The target is the motility quorum-sensing regulator, toxin of MqsA, from an unclassified Butyrivibrio, possibly just one domain of it.

Target sequence: MPDVLPPPADKWIVQSELIRIKLILDNPQNVTFAGERNKNMEFLAELGITPEGCFTYLRQMSYKNYLSGPTNDRDTDDKACIWEFGLVIECTNVYVKIKHLSDEGLLILSFHKAEKPFIFRFS

Starting minibinder, 74 residues: QREAESEKTIKEARKARRKLRKRLLKLLRKLDKLDPKSPKGRKIREELRELFKKYEKVVRKLEKRKRKRRRKKR

The site centres on a target helix carrying Trp12, Ser16, Ile19, Arg20, Lys22, Leu23 and Asp26, and the binder lays two helices against it. All structures and effects on binding here are computed, not measured at the bench. Each variant is made from the best design so far, the baseline, and compared with it.

## Variant 1: position 55

The swap p.Tyr55Asn removes a ring on the binder's second helix that rests against target Leu23 and Asp26 and hydrogen-bonds to the latter. Predicted binding is reduced, and no reliable pose emerges. Asparagine is probably too short to do both jobs.

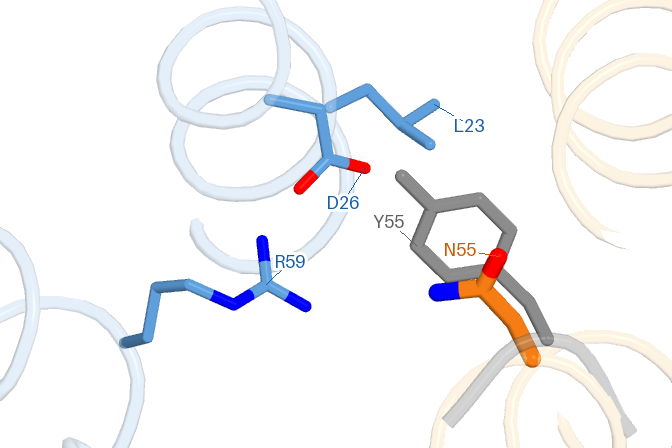
Binder p.Tyr55Asn with target Leu23, Asp26 and Arg59; in close-ups the old side chain is gray, the new one orange and target residues blue. These views use one predicted model apiece and draw its polar contacts as dashes; the description keeps to bonds found in a majority of the models.

## Variant 2: positions 28 and 36

In p.Leu28Ile/p.Pro36Ile, the first-helix leucine starts against target Ser16 and Arg20, and the loop proline against Trp12. Predicted binding is essentially unchanged. Ile28 keeps only Arg20, while Ile36 touches target Trp12 and Ile13, so the differences may cancel or simply matter little.

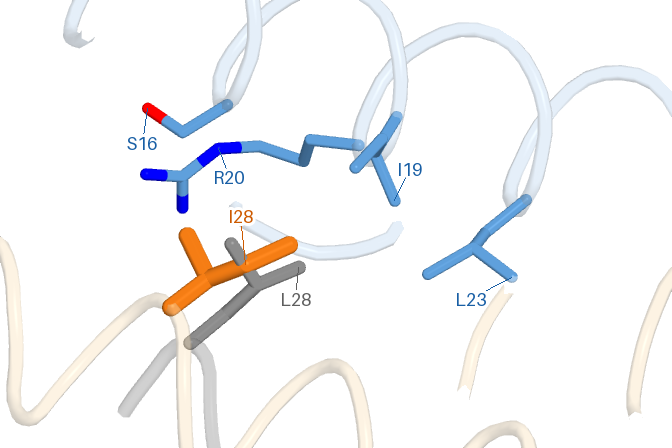
Binder p.Leu28Ile with target Ser16, Ile19, Arg20 and Leu23.

## Variant 3: position 56

The glutamate replaced in p.Glu56Phe, on the second helix, only grazes target Lys22. The swap is expected to reduce affinity, and the complex becomes uncertain. So faint a contact explains little, though a bulky ring may sit badly in these charged surroundings.

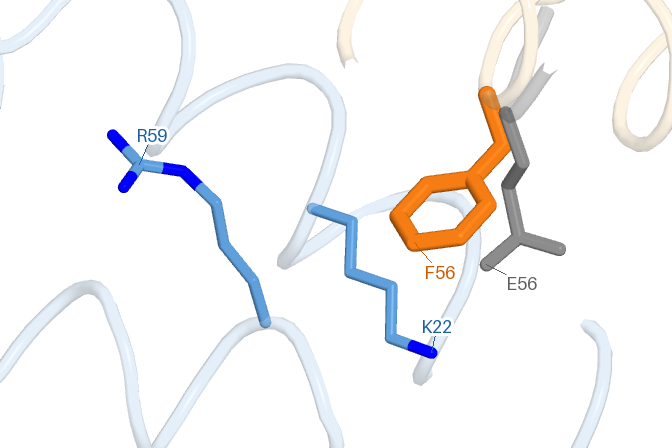
Binder p.Glu56Phe with target Lys22 and Arg59.

## Variant 4: position 52

With p.Phe52Leu, the second helix gives up a ring lying on target Ile19 and Lys22. The result is a large predicted loss, without a dependable pose. Leucine is still hydrophobic, and the contacts do not explain so steep a drop.

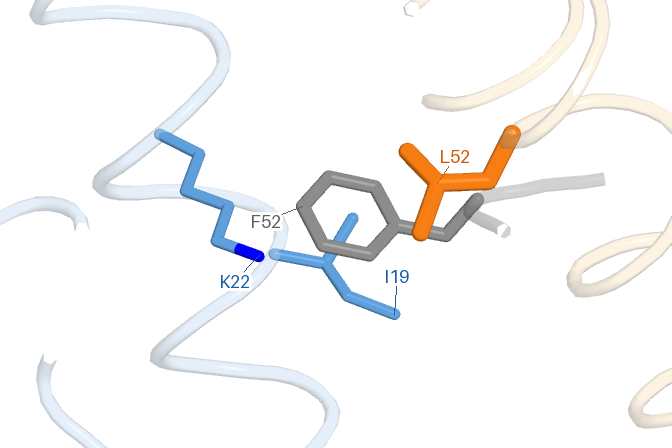
Binder p.Phe52Leu with target Ile19 and Lys22.

## Variant 5: position 32

The swap p.Asp32Leu removes the first helix's salt bridge to target Arg20. Predicted binding stays about level. Leu32 merely brushes the arginine, suggesting that the ion pair contributes little, as is common where water competes for the charges.

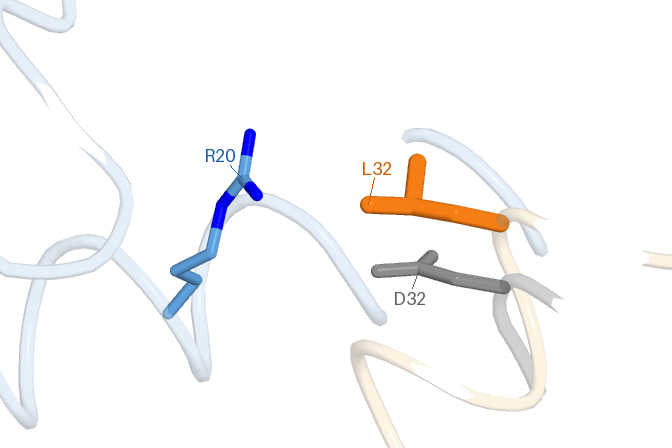
Binder p.Asp32Leu with target Arg20.

## Variant 6: positions 52 and 56

Next, p.Phe52Asn/p.Glu56Lys replaces both the ring on target Ile19 and Lys22 and the glutamate grazing Lys22. The score hardly moves. Asn52 still meets Ile19, and Lys56 has no lasting partner. The ring is evidently dispensable in this pairing, though the contacts do not show why it fares better than leucine alone.

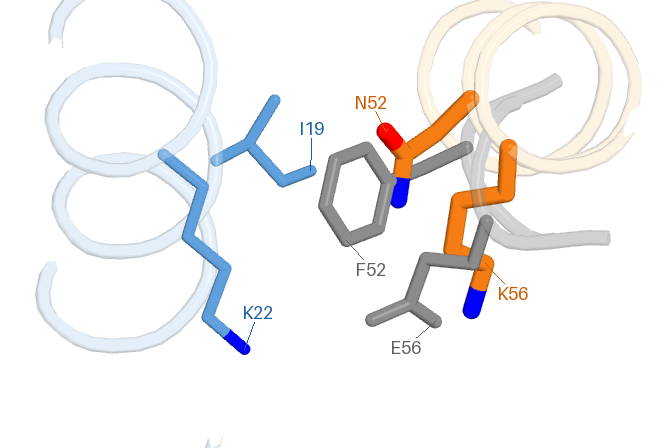
Binder p.Phe52Asn/p.Glu56Lys with target Ile19 and Lys22.

## Variant 7: positions 2 and 21

Of the first-helix arginines in p.Arg2Ser/p.Arg21Ser, Arg2 has no steady target contact, while Arg21 leans on target Leu23 and hydrogen-bonds to its backbone. Predicted affinity is about the same. Ser2 remains free and Ser21 just skims Leu23, so that hydrogen bond appears expendable.

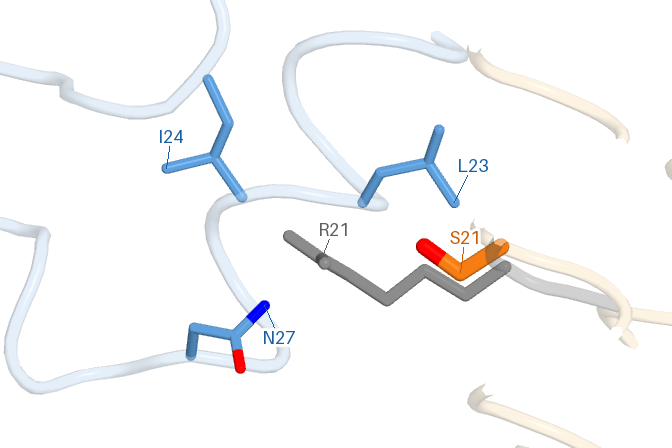
Binder p.Arg21Ser with target Leu23, Ile24 and Asn27.

## Variant 8: position 21

On its own, p.Arg21Pro removes the same packing and hydrogen bond to target Leu23. Predicted binding is again unchanged, with Pro21 hardly reaching the leucine. Proline usually strains a helix, so this tolerance deserves caution, but it supports a minor role for the arginine.

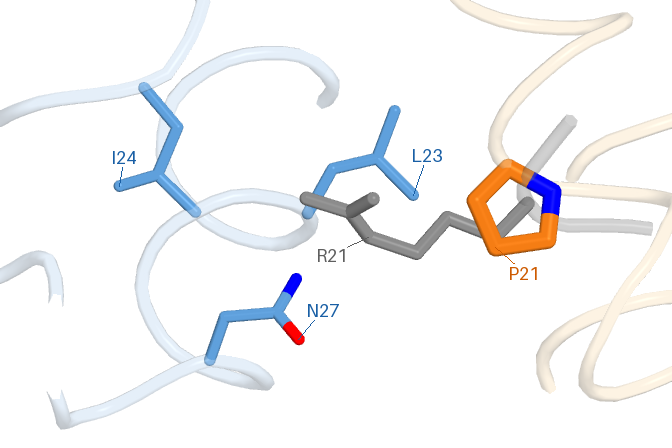
Binder p.Arg21Pro with target Leu23, Ile24 and Asn27.

## Variant 9: positions 21 and 55

The pair p.Arg21Asn/p.Tyr55Ala takes away two side chains touching target Leu23, along with their hydrogen bonds to Leu23 and Asp26. This is a far poorer predicted binder, with no trustworthy placement. Earlier variants make the missing tyrosine the likelier cause, although these two swaps are not separated.

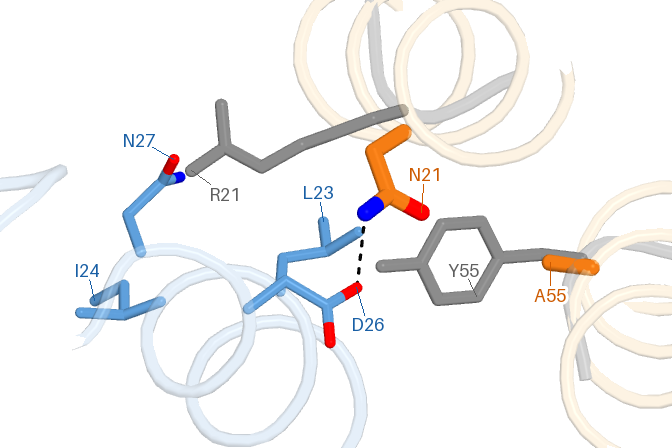
Binder p.Arg21Asn/p.Tyr55Ala with target Leu23, Ile24, Asp26 and Asn27.

## Variant 10: position 45

In p.Arg45Phe, the outgoing second-helix arginine lies against target Trp12. The swap brings a large predicted gain and becomes the baseline. Phe45 contacts target Trp12, Gln15 and Ser16, and binder Leu48 now reaches Ser16 too. A rigid, uncharged ring probably covers the tryptophan and neighbouring helix surface better than a flexible, charged chain.

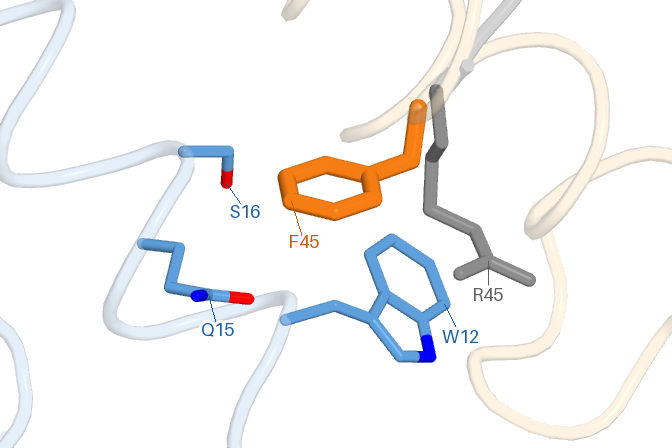
Binder p.Arg45Phe with target Trp12, Gln15 and Ser16.

## Variant 11: positions 52 and 55

Two rings go in p.Phe52Ala/p.Tyr55Gln: one on target Ile19 and Lys22, the other touching Leu23 and hydrogen-bonding to Asp26. The variant is inferior by the score. Ala52 retains only Ile19, and Gln55 barely reaches Leu23 and Asp26. Thinner packing and the lost hydrogen bond could both contribute.

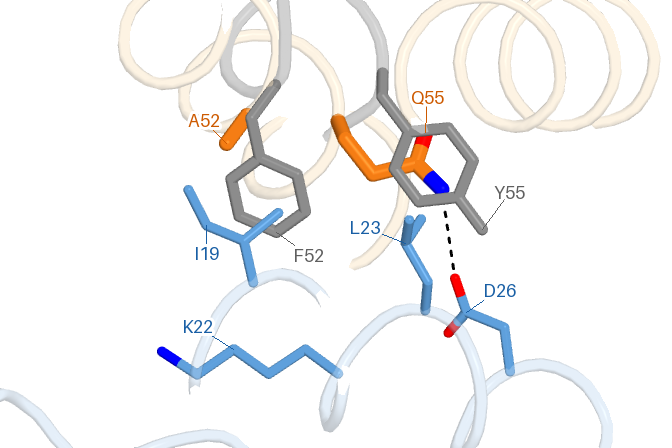
Binder p.Phe52Ala/p.Tyr55Gln with target Ile19, Lys22, Leu23 and Asp26.

## Variant 12: position 63

The swap p.Glu63Arg reverses a second-helix charge that has no steady target partner. Predicted binding is little altered, so the baseline stands. Arg63 forms a salt bridge with target Asp26 but also approaches target Arg59, and attraction and repulsion may offset each other.

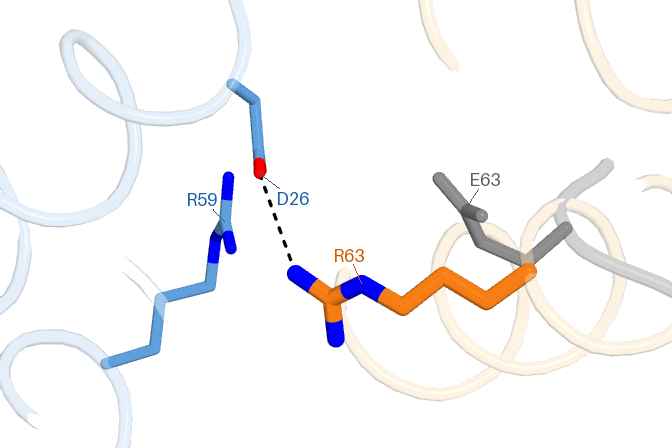
Binder p.Glu63Arg with target Asp26 and Arg59.

## Variant 13: positions 1 and 63

In p.Gln1Met/p.Glu63Arg, that reversal is joined by a swap at the N-terminus, and neither original residue holds on to the target. There is no appreciable predicted gain or loss. Met1 stays free, and Arg63 meets the same mixed charges. A new contact between binder Leu25 and target Glu104 apparently adds little.

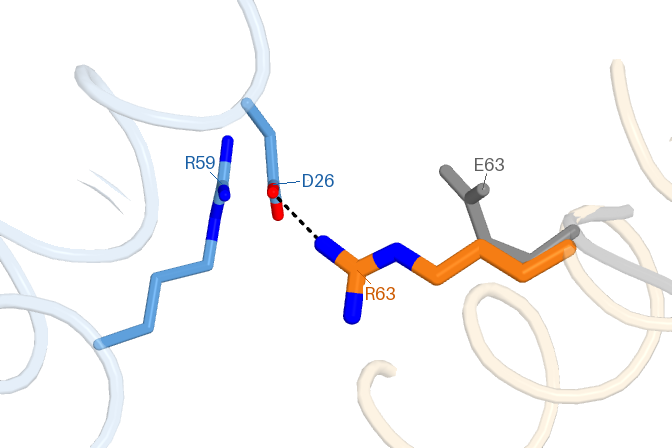
Binder p.Glu63Arg with target Asp26 and Arg59.

## Variant 14: positions 24 and 45

The pair p.Leu24Phe/p.Phe45Ser enlarges a first-helix residue touching target Leu23 and removes the ring on Trp12, Gln15 and Ser16. Predicted binding is sharply reduced, and the pose is unreliable. Uncovering Trp12 is a plausible cause, but Phe24 may also crowd the interface.

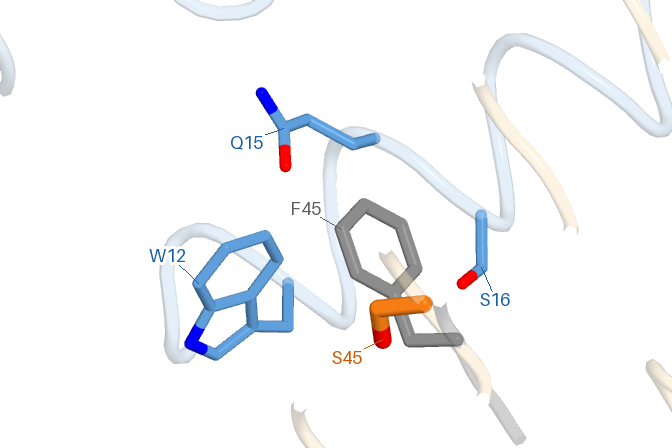
Binder p.Phe45Ser with target Trp12, Gln15 and Ser16.

## Variant 15: positions 41 and 49

On the second helix, p.Gly41Met/p.Arg49Met replaces a glycine scarcely touching target Trp12 and an arginine with no steady contact. Together the swaps are expected to enhance affinity, and both are carried forward. Met41 lies against Trp12 and Met49 brushes target Gln15 and Ile19, while binder Phe45 loses Ser16. Extra nonpolar cover and a better helix former than glycine may help, though neither swap is tested alone.

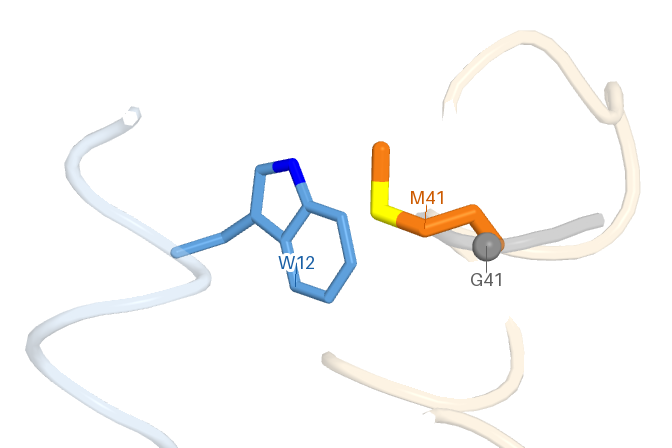
Binder p.Gly41Met with target Trp12.

## Variant 16: positions 14 and 21

On the first helix, p.Arg14Asp/p.Arg21Ala replaces an arginine with no steady target contact and the one that packs against and hydrogen-bonds to target Leu23. Predicted binding is improved, and this becomes the baseline. Asp14 makes no lasting contact and Ala21 only skims Leu23, but binder Arg17 gains a hydrogen bond to target Asn27. The pair may let Arg17 settle there or ease the helix's crowded positive charge; neither swap can claim the credit alone.

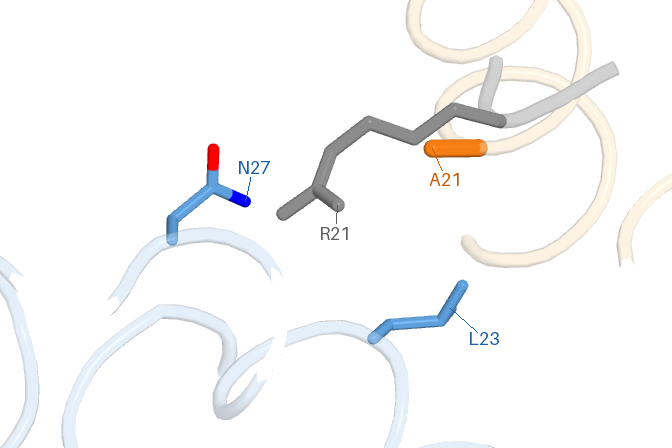
Binder p.Arg21Ala with target Leu23 and Asn27.

## What the target wants

The best design carries p.Arg14Asp/p.Arg21Ala/p.Gly41Met/p.Arg45Phe/p.Arg49Met. It is a far better predicted binder than the start, with a confidently modelled interface.

Final sequence: QREAESEKTIKEADKARRKLAKRLLKLLRKLDKLDPKSPKMRKIFEELMELFKKYEKVVRKLEKRKRKRRRKKR

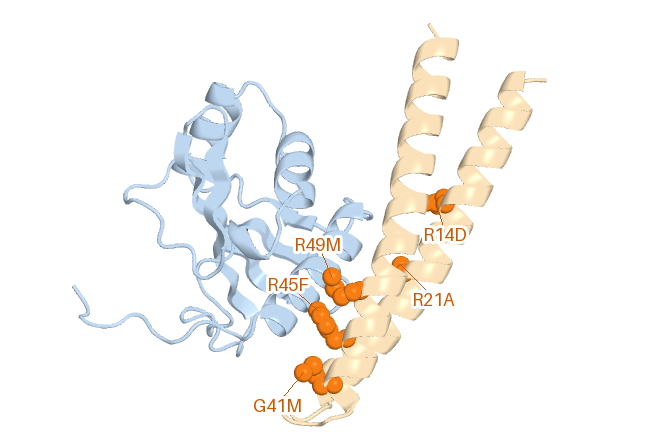
The final complex, with the target pale blue, the binder pale orange and side chains that differ from the start as orange spheres.

The predictions favor nonpolar cover along the target helix, with a ring at each end. Binder Phe45, the only swap with a predicted gain on its own, covers target Trp12 alongside Met41 and Leu31. Binder Tyr55 supplies both bulk against target Leu23 and a hydrogen bond to Asp26. Between them, binder Leu24, Leu25, Leu28, Leu48 and Phe52 cover target Ser16, Ile19, Arg20, Lys22 and Leu23. Phenylalanine is the safest choice at binder 52, although asparagine is tolerated together with Lys56.

Polar contacts line the edges: binder Arg17, Arg29, Asp32 and Glu56 pair with target Asn27, Asp103, Arg20 and Arg59, respectively. Removing the Asp32 bridge or adding one from binder 63 makes little predicted difference, and a small residue suffices at binder 21. The predictions argue against shrinking binder Tyr55, putting leucine at 52 or phenylalanine at 56, and combining serine at 45 with phenylalanine at 24.